# A minibinder against a DUF1918 protein, mutant by mutant

Let's begin with a tyrosine. It sits on a strand of our target, a DUF1918 domain-containing protein from Actinomycetes, where it offers a partner both an aromatic ring and a backbone to pair with.

Here is the target: MHAHDGDRLVVEGTRVGSPRREGEVLETHGPDGGPPFLVRWSDGAQCLVYPGTDAHIEPGAPTTPAAPASG

And here is our starting binder, 78 residues long: EMKYLELIPEKREINKDGIPEITMRAINRGLSKDEMAPVIRRLLREEFGIPDGNIEAPVKSNKFLVFDPDDTRIIVEQ

Modelled complex:
Amino acid sequence: MHAHDGDRLVVEGTRVGSPRREGEVLETHGPDGGPPFLVRWSDGAQCLVYPGTDAHIEPGAPTTPAAPASG
Amino acid sequence: EMKYLELIPEKREINKDGIPEITMRAINRGLSKDEMAPVIRRLLREEFGIPDGNIEAPVKSNKFLVFDPDDTRIIVEQ
């Protein structure tokens, strides 16, 4: 499992009562972008996350409208 | 000096959302935070029958939050 900064870490629940959780990957602390990941949750708290079987990496949604930009 | 980690269950509660929470004390000797996480996962699986859940270690804290796929929340405190 590998991530880049800006990706999302998604933790799925296995039951209806376990809501899906998302966080923004700020850094990867493992080799070659592997776990653990430094993740910021919606309340701003930062955690090192060691993903389990219910977690996966998704590319971030488009973070800005695509702009034809040289910079 | 040998490195080791032990988990001792201290408390079981039902939180406000109806989710079981288990607080465990970690007796840690010599392991860094990064070294503790895989050992915690192994101990939970092997000693307590809890499958591999997501482990979170808040950067300003010395505890771990483990989210069991079967809806048990585990708090490991040192």

That tyrosine is target Y50. The binder's first helix lies against it, while the binder's third strand and the loop after it form backbone hydrogen bonds with target Y50, L48 and Q46. All the structures and binding effects I describe are computed, and would take experiments to confirm. We compare each mutant with the best design so far, which I call the baseline.

## D34G+R41M+D70K

In the binder's helix, D34 hydrogen-bonds to target Y50, and R41 to the backbone of target Y50 and P51. Binder D70, in a loop, grazes target R15. The predicted effect of these substitutions on binding is negative. No reliable bound structure emerges, so I can only suspect the loss of the helix's polar contacts.

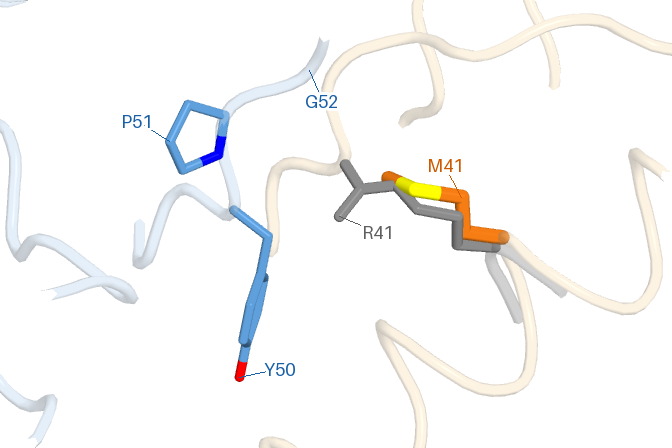
R41M beside target Y50, P51 and G52, with the old side chain gray, the new one orange and target residues blue. Only one of the repeated predictions is pictured each time, with dashes for its possible hydrogen bonds; some don't hold up in repeat predictions, and the text doesn't count them.

## G53T+I55W

Binder G53, in a loop, skims target Y50, P51 and G52, while strand residue I55 rests on Y50 and pairs with its backbone. With G53T+I55W, predicted affinity worsens sharply. The mutant cannot be placed with confidence. Both substitutions add bulk near the paired strands, and either might disrupt them.

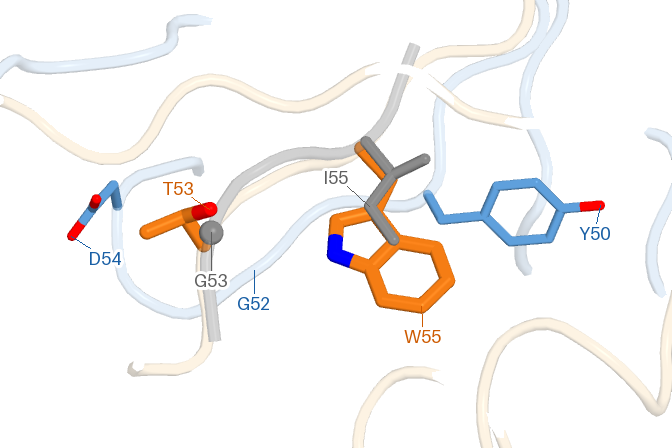
I55W and G53T with target Y50, G52 and D54.

## A37L

Binder A37 points its methyl group from the helix toward target Y50. For binding, A37L is predicted to be beneficial. Leucine keeps that contact and reaches target P36 too, probably filling space that alanine leaves empty. Nearby, binder K33 settles against target L48, and binder D34 moves its hydrogen bond from target Y50 to H29. This becomes our baseline.

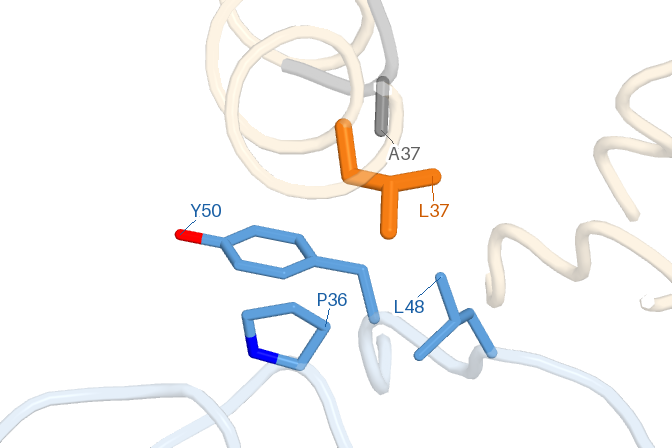
A37L with target P36, L48 and Y50.

## I55W

Now take I55W alone, at the strand position that leans on target Y50 and bonds to its backbone. Modelled binding is far worse than the baseline's, with no convincing bound arrangement. So tryptophan does harm without G53T, perhaps because its large ring cannot fit while the strands stay paired.

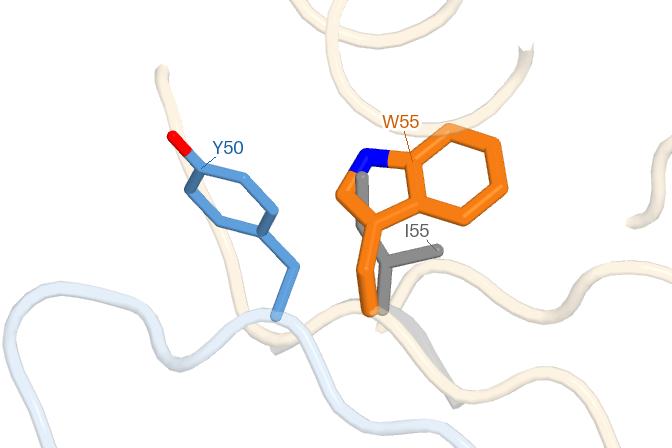
I55W beside target Y50.

## P38W

Binder P38, in the helix, also lies against target Y50. If I had to sum up the prediction for P38W, it would be much worse. The tryptophan finds no lasting contact with the target. I infer that compact proline fits beside the tyrosine where a bulky ring cannot.

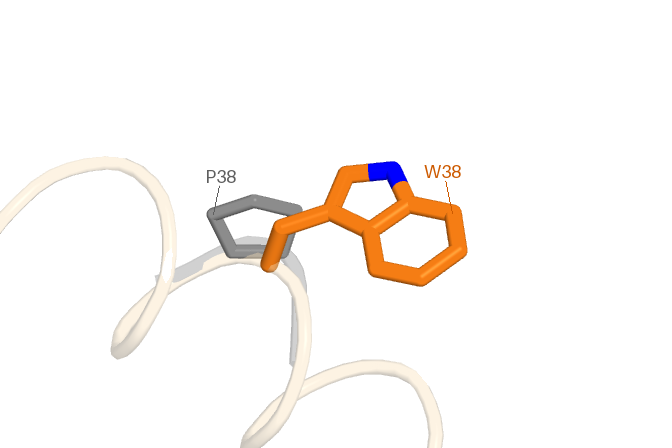
P38W, with the old binder overlaid on the new pose and no target residue near enough to draw.

## D52W

Binder D52, in the loop before the third strand, makes a backbone hydrogen bond with target T53. With D52W, the computed interaction loses strength against the baseline. Tryptophan touches T53, but the hydrogen bond goes, as does the packing of binder I55 against target Y50. Accommodating the ring may shift the loop.

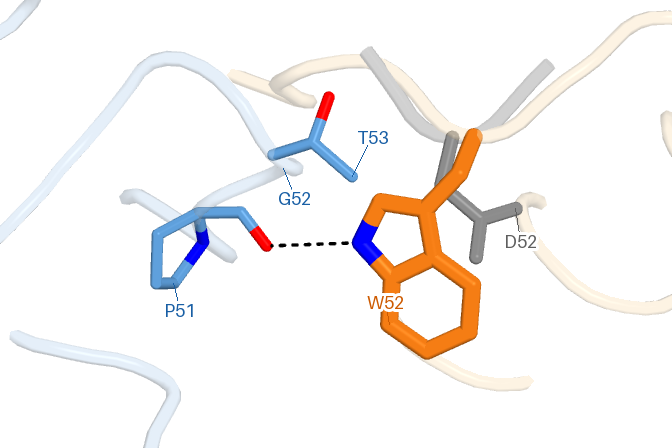
D52W with target P51, G52 and T53.

## E1S+D71G

Binder E1 has no regular partner on the target. Binder D71, in the fifth strand, contacts target R15 and V16 and forms a salt bridge with the arginine. The predicted effect of E1S+D71G on binding is strongly positive, and both substitutions enter the baseline.

S1 remains out of contact, and G71 only brushes target V16, so the contacts don't explain the gain. Perhaps holding aspartate against this target loop costs more than the salt bridge repays, but neither substitution is tested alone.

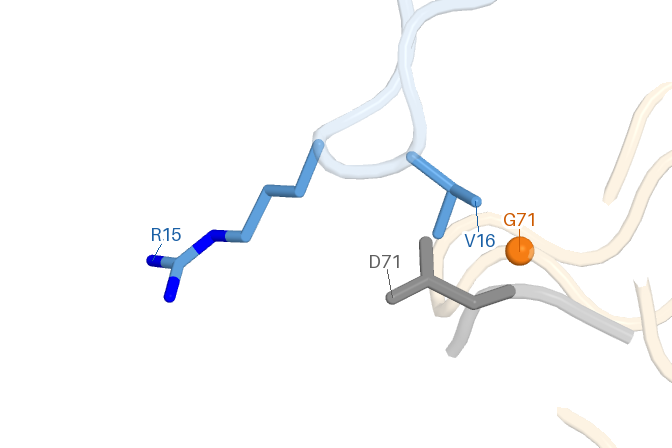
D71G with target R15 and V16.

## D34V+G53P+D68A

Binder D34 now sits against target H29 and P36, hydrogen-bonding to the histidine. Binder G53 skims target Y50 through G52, and binder D68, in the fourth strand, grazes target T14. With these substitutions, predicted affinity improves, and we carry all three forward.

V34 meets target H29 and L48, and binder L37 now reaches L48 too. P53 and A68 still make only glancing contact, while binder R41 and D52 lose their hydrogen bonds to the target backbone. A more continuous nonpolar helix face may help, as may a loop stiffened by proline, but we cannot divide the credit.

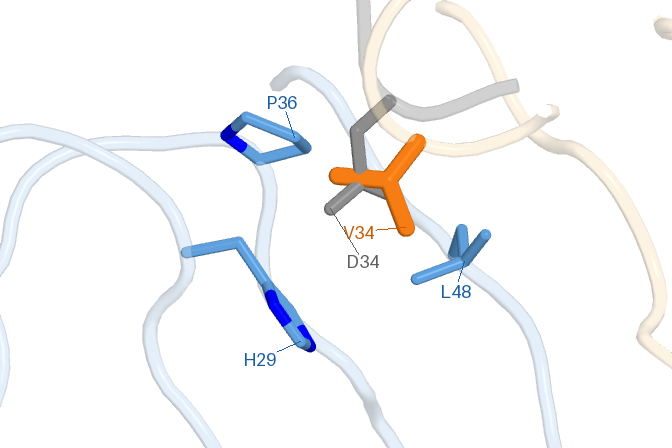
D34V with target H29, P36 and L48.

## D52G+V59I

These loop positions flank the binder's third strand. D52 rests on target T53, and V59 contacts target Q46 and pairs with its backbone. For binding, D52G+V59I is predicted to be neutral. Glycine restores the backbone bond to T53, and isoleucine extends to target L38 and L48. The extra contacts bring no evident advantage, and the baseline stays.

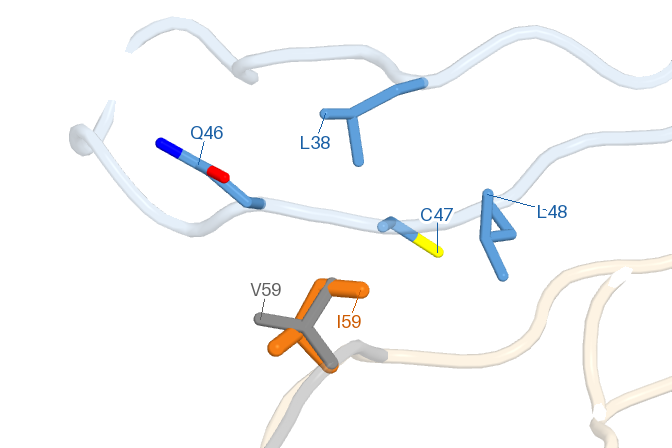
V59I with target L38, Q46, C47 and L48.

## L37A

Binder L37 spans target P36, L48 and Y50, and here it returns to alanine. Computed binding is far worse than the baseline's. Alanine reaches only Y50, and binder K33 and V34 lose their packing as well. Together with A37L, this suggests that leucine seats this whole stretch of helix on the target.

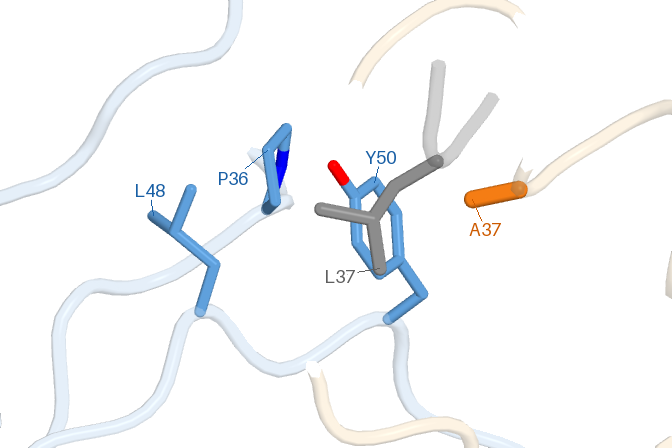
L37A with target P36, L48 and Y50.

## R41A

One helical turn along, binder R41 lies against target Y50. In a word, the prediction for R41A is neutral. Alanine still touches the tyrosine, so arginine's length and charge seem dispensable in this baseline, where its hydrogen bonds are already gone. We keep R41.

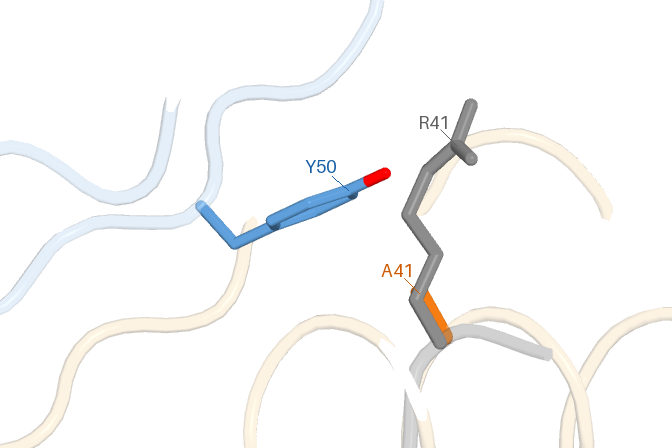
R41A beside target Y50.

## V59I

Here V59I comes alone, at the binder position that contacts target Q46 and bonds to its backbone. The modelled interaction keeps the strength of the baseline. Isoleucine preserves those contacts and again adds target L38 and L48. Either branched side chain seems adequate, perhaps because the backbone bond matters more.

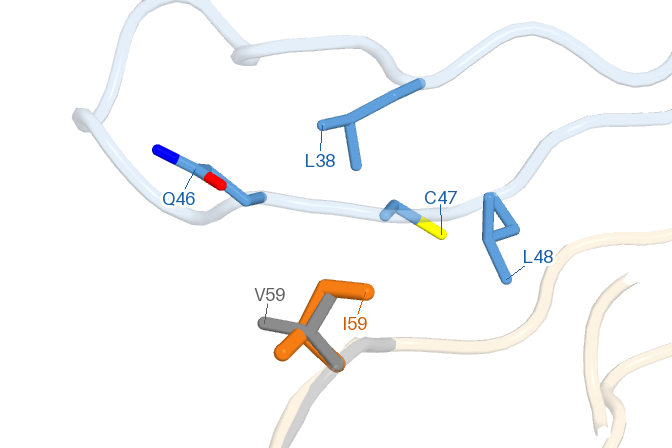
V59I among target L38, Q46, C47 and L48.

## K33R+V34T+I55Y

On the binder's helix, K33 touches target L48, and V34 touches target H29 and L48. On its strand, I55 pairs with the backbone of target Y50. The predicted effect on binding is strongly negative, and no trustworthy complex emerges. Given I55W, I suspect the aromatic ring at position 55, although the helix substitutions could contribute.

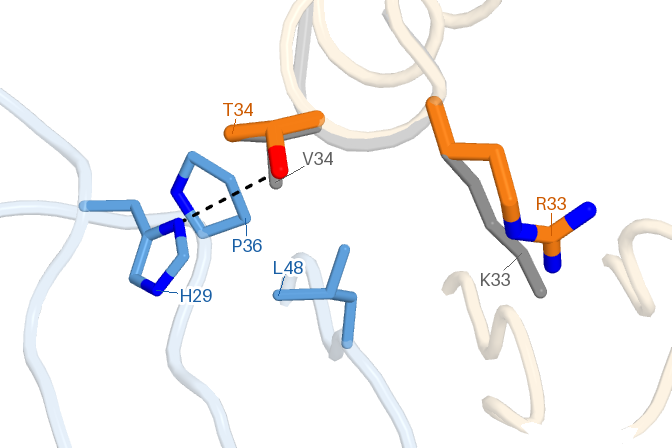
V34T and K33R with target H29, P36 and L48.

## V34Y+E56Y+A57Y

Binder V34 contacts target H29 and L48. In the binder's third strand, E56 forms a salt bridge with target R21 and lies over C47 and V49, while A57 pairs with the backbone of target L48. With tyrosine at all three positions, predicted affinity is maintained.

Y34 keeps valine's partners. Y56 gives up the salt bridge but adds target W41, and Y57 keeps its backbone bond while resting on L48. Binder D52 also gains a salt bridge with target R15. Gains and losses may cancel, but these positions apparently have room for rings. The baseline is unchanged.

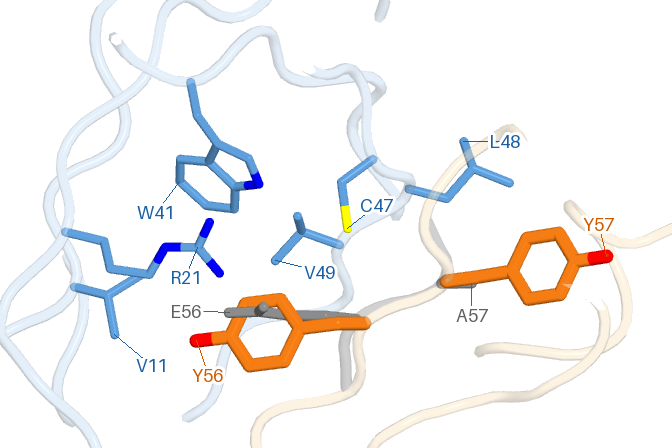
E56Y and A57Y with target V11, R21, W41, C47, L48 and V49.

## M2D+P51D

Binder M2 and P51 sit in loops, neither in sustained contact with the target. For binding, M2D+P51D is expected to be neutral. Neither aspartate engages the target, which probably explains why the charges are tolerated. A backbone bond appears between binder P53 and target G52, without evident benefit.

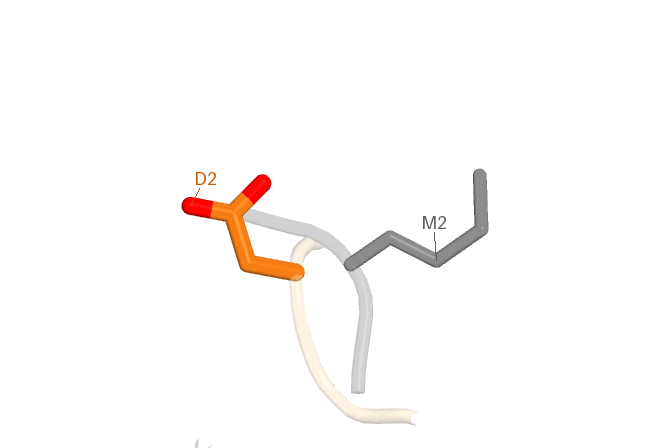
M2D, with no target residue close enough to show.

## D52G

Binder D52 leans on target T53, and now we remove just that side chain. Predicted binding is on par with the baseline's. Glycine again bonds to the T53 backbone, apparently an even exchange for the lost packing.

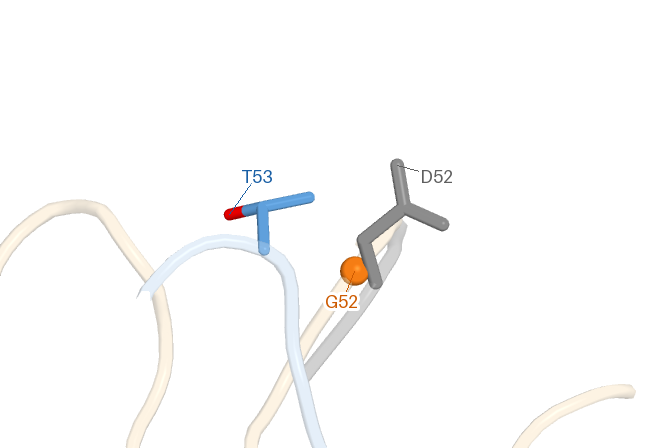
D52G beside target T53.

## P9K+D52G+V76I

Binder P9 and V76, in the first and fifth strands, have no steady target partners, while D52 touches target T53. My word for this prediction is neutral. K9 and I76 stay out of contact, and G52 makes its familiar backbone bond to T53. The added substitutions seem to matter little, and we adopt none of the three.

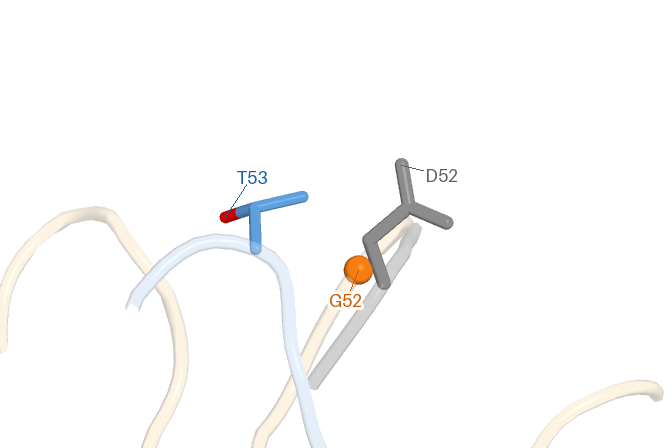
The D52G substitution of this mutant, with target T53.

## P53Q

Binder P53 only brushes target Y50, P51 and G52. With P53Q, the computed interaction loses strength against the baseline. Yet glutamine makes a backbone bond to target G52, and binder D52 gains polar contacts with target R15 and T53. Those contacts don't explain the loss. Proline may be useful because it restricts the loop's shape.

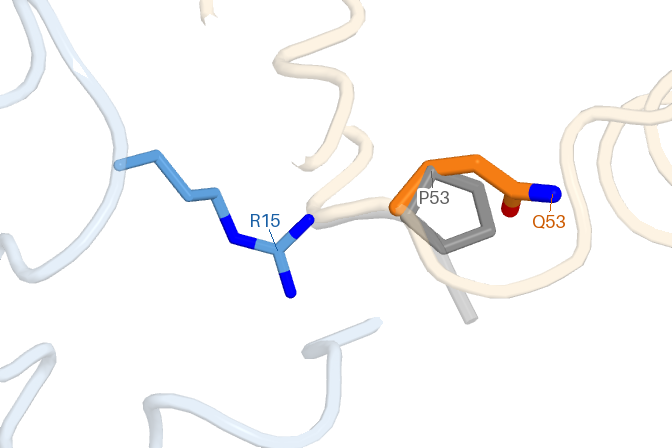
P53Q with target R15.

## L37E+D52N+D70E

Binder L37 covers target P36, L48 and Y50. In the binder's loops, D52 rests on target T53 and D70 grazes target R15. The predicted effect of these substitutions on binding is negative.

E37 retains only Y50, and binder K33 and V34 lose their packing, just as with L37A. N52 hydrogen-bonds to target T53, and E70 skims target V16. A charge on that nonpolar patch is my likeliest explanation, though this mutant doesn't isolate it.

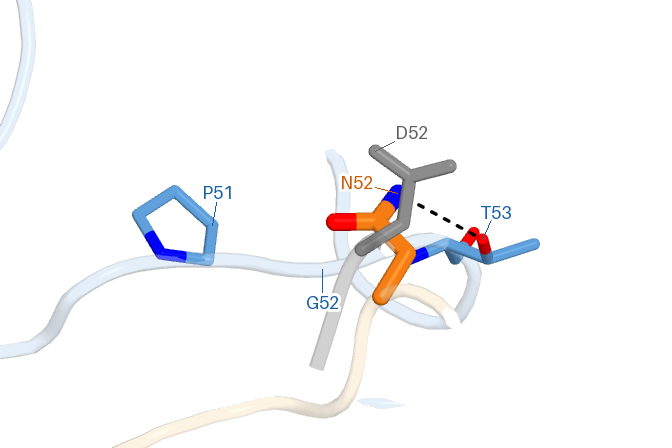
D52N with target P51, G52 and T53.

## What this target wants

The best design overall carries E1S+D34V+A37L+G53P+D68A+D71G. Its predicted binding is far better than that of the start, and its interface is modelled with confidence.

Here is its sequence: SMKYLELIPEKREINKDGIPEITMRAINRGLSKVEMLPVIRRLLREEFGIPDPNIEAPVKSNKFLVFAPDGTRIIVEQ

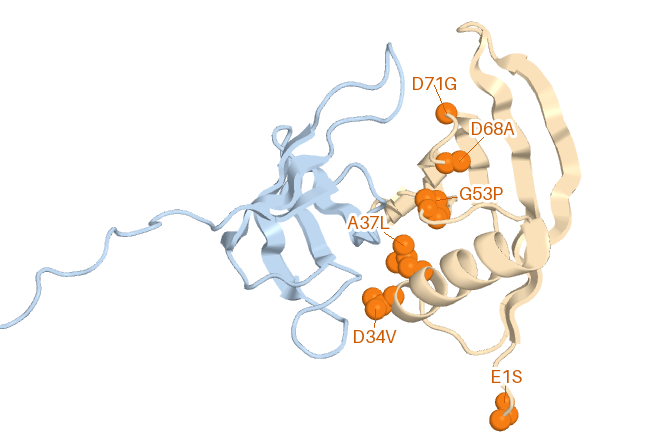
The whole final complex, with the target pale blue, the binder pale orange and side chains that differ from the start as orange spheres.

The predictions favor a binder that pairs with the target's strand and covers the neighboring patch with a helix. On that helix, the clearest preference is leucine at position 37, spanning target P36, L48 and Y50. Compact P38 suits the spot beside Y50, position 34 accepts valine or tyrosine, and position 41 manages with alanine.

Binder positions 55, 57 and 59 supply the backbone bonds to target Y50, L48 and Q46. The predictions favor keeping isoleucine at 55, allow valine or isoleucine at 59, and tolerate tyrosines at 56 and 57 in the combination tried. In the preceding loop, they favor aspartate or glycine at 52, and proline over glutamine at 53. Glycine at 71 is favored too, though it is seen only together with E1S.

What should we avoid? The predictions argue against aromatic rings at binder position 55, tryptophan at 38 or 52, and a small or, probably, a charged residue at 37. They also give little reason to chase extra hydrogen bonds and salt bridges around the rim, and favor keeping the strands paired and the helix seated beside target Y50.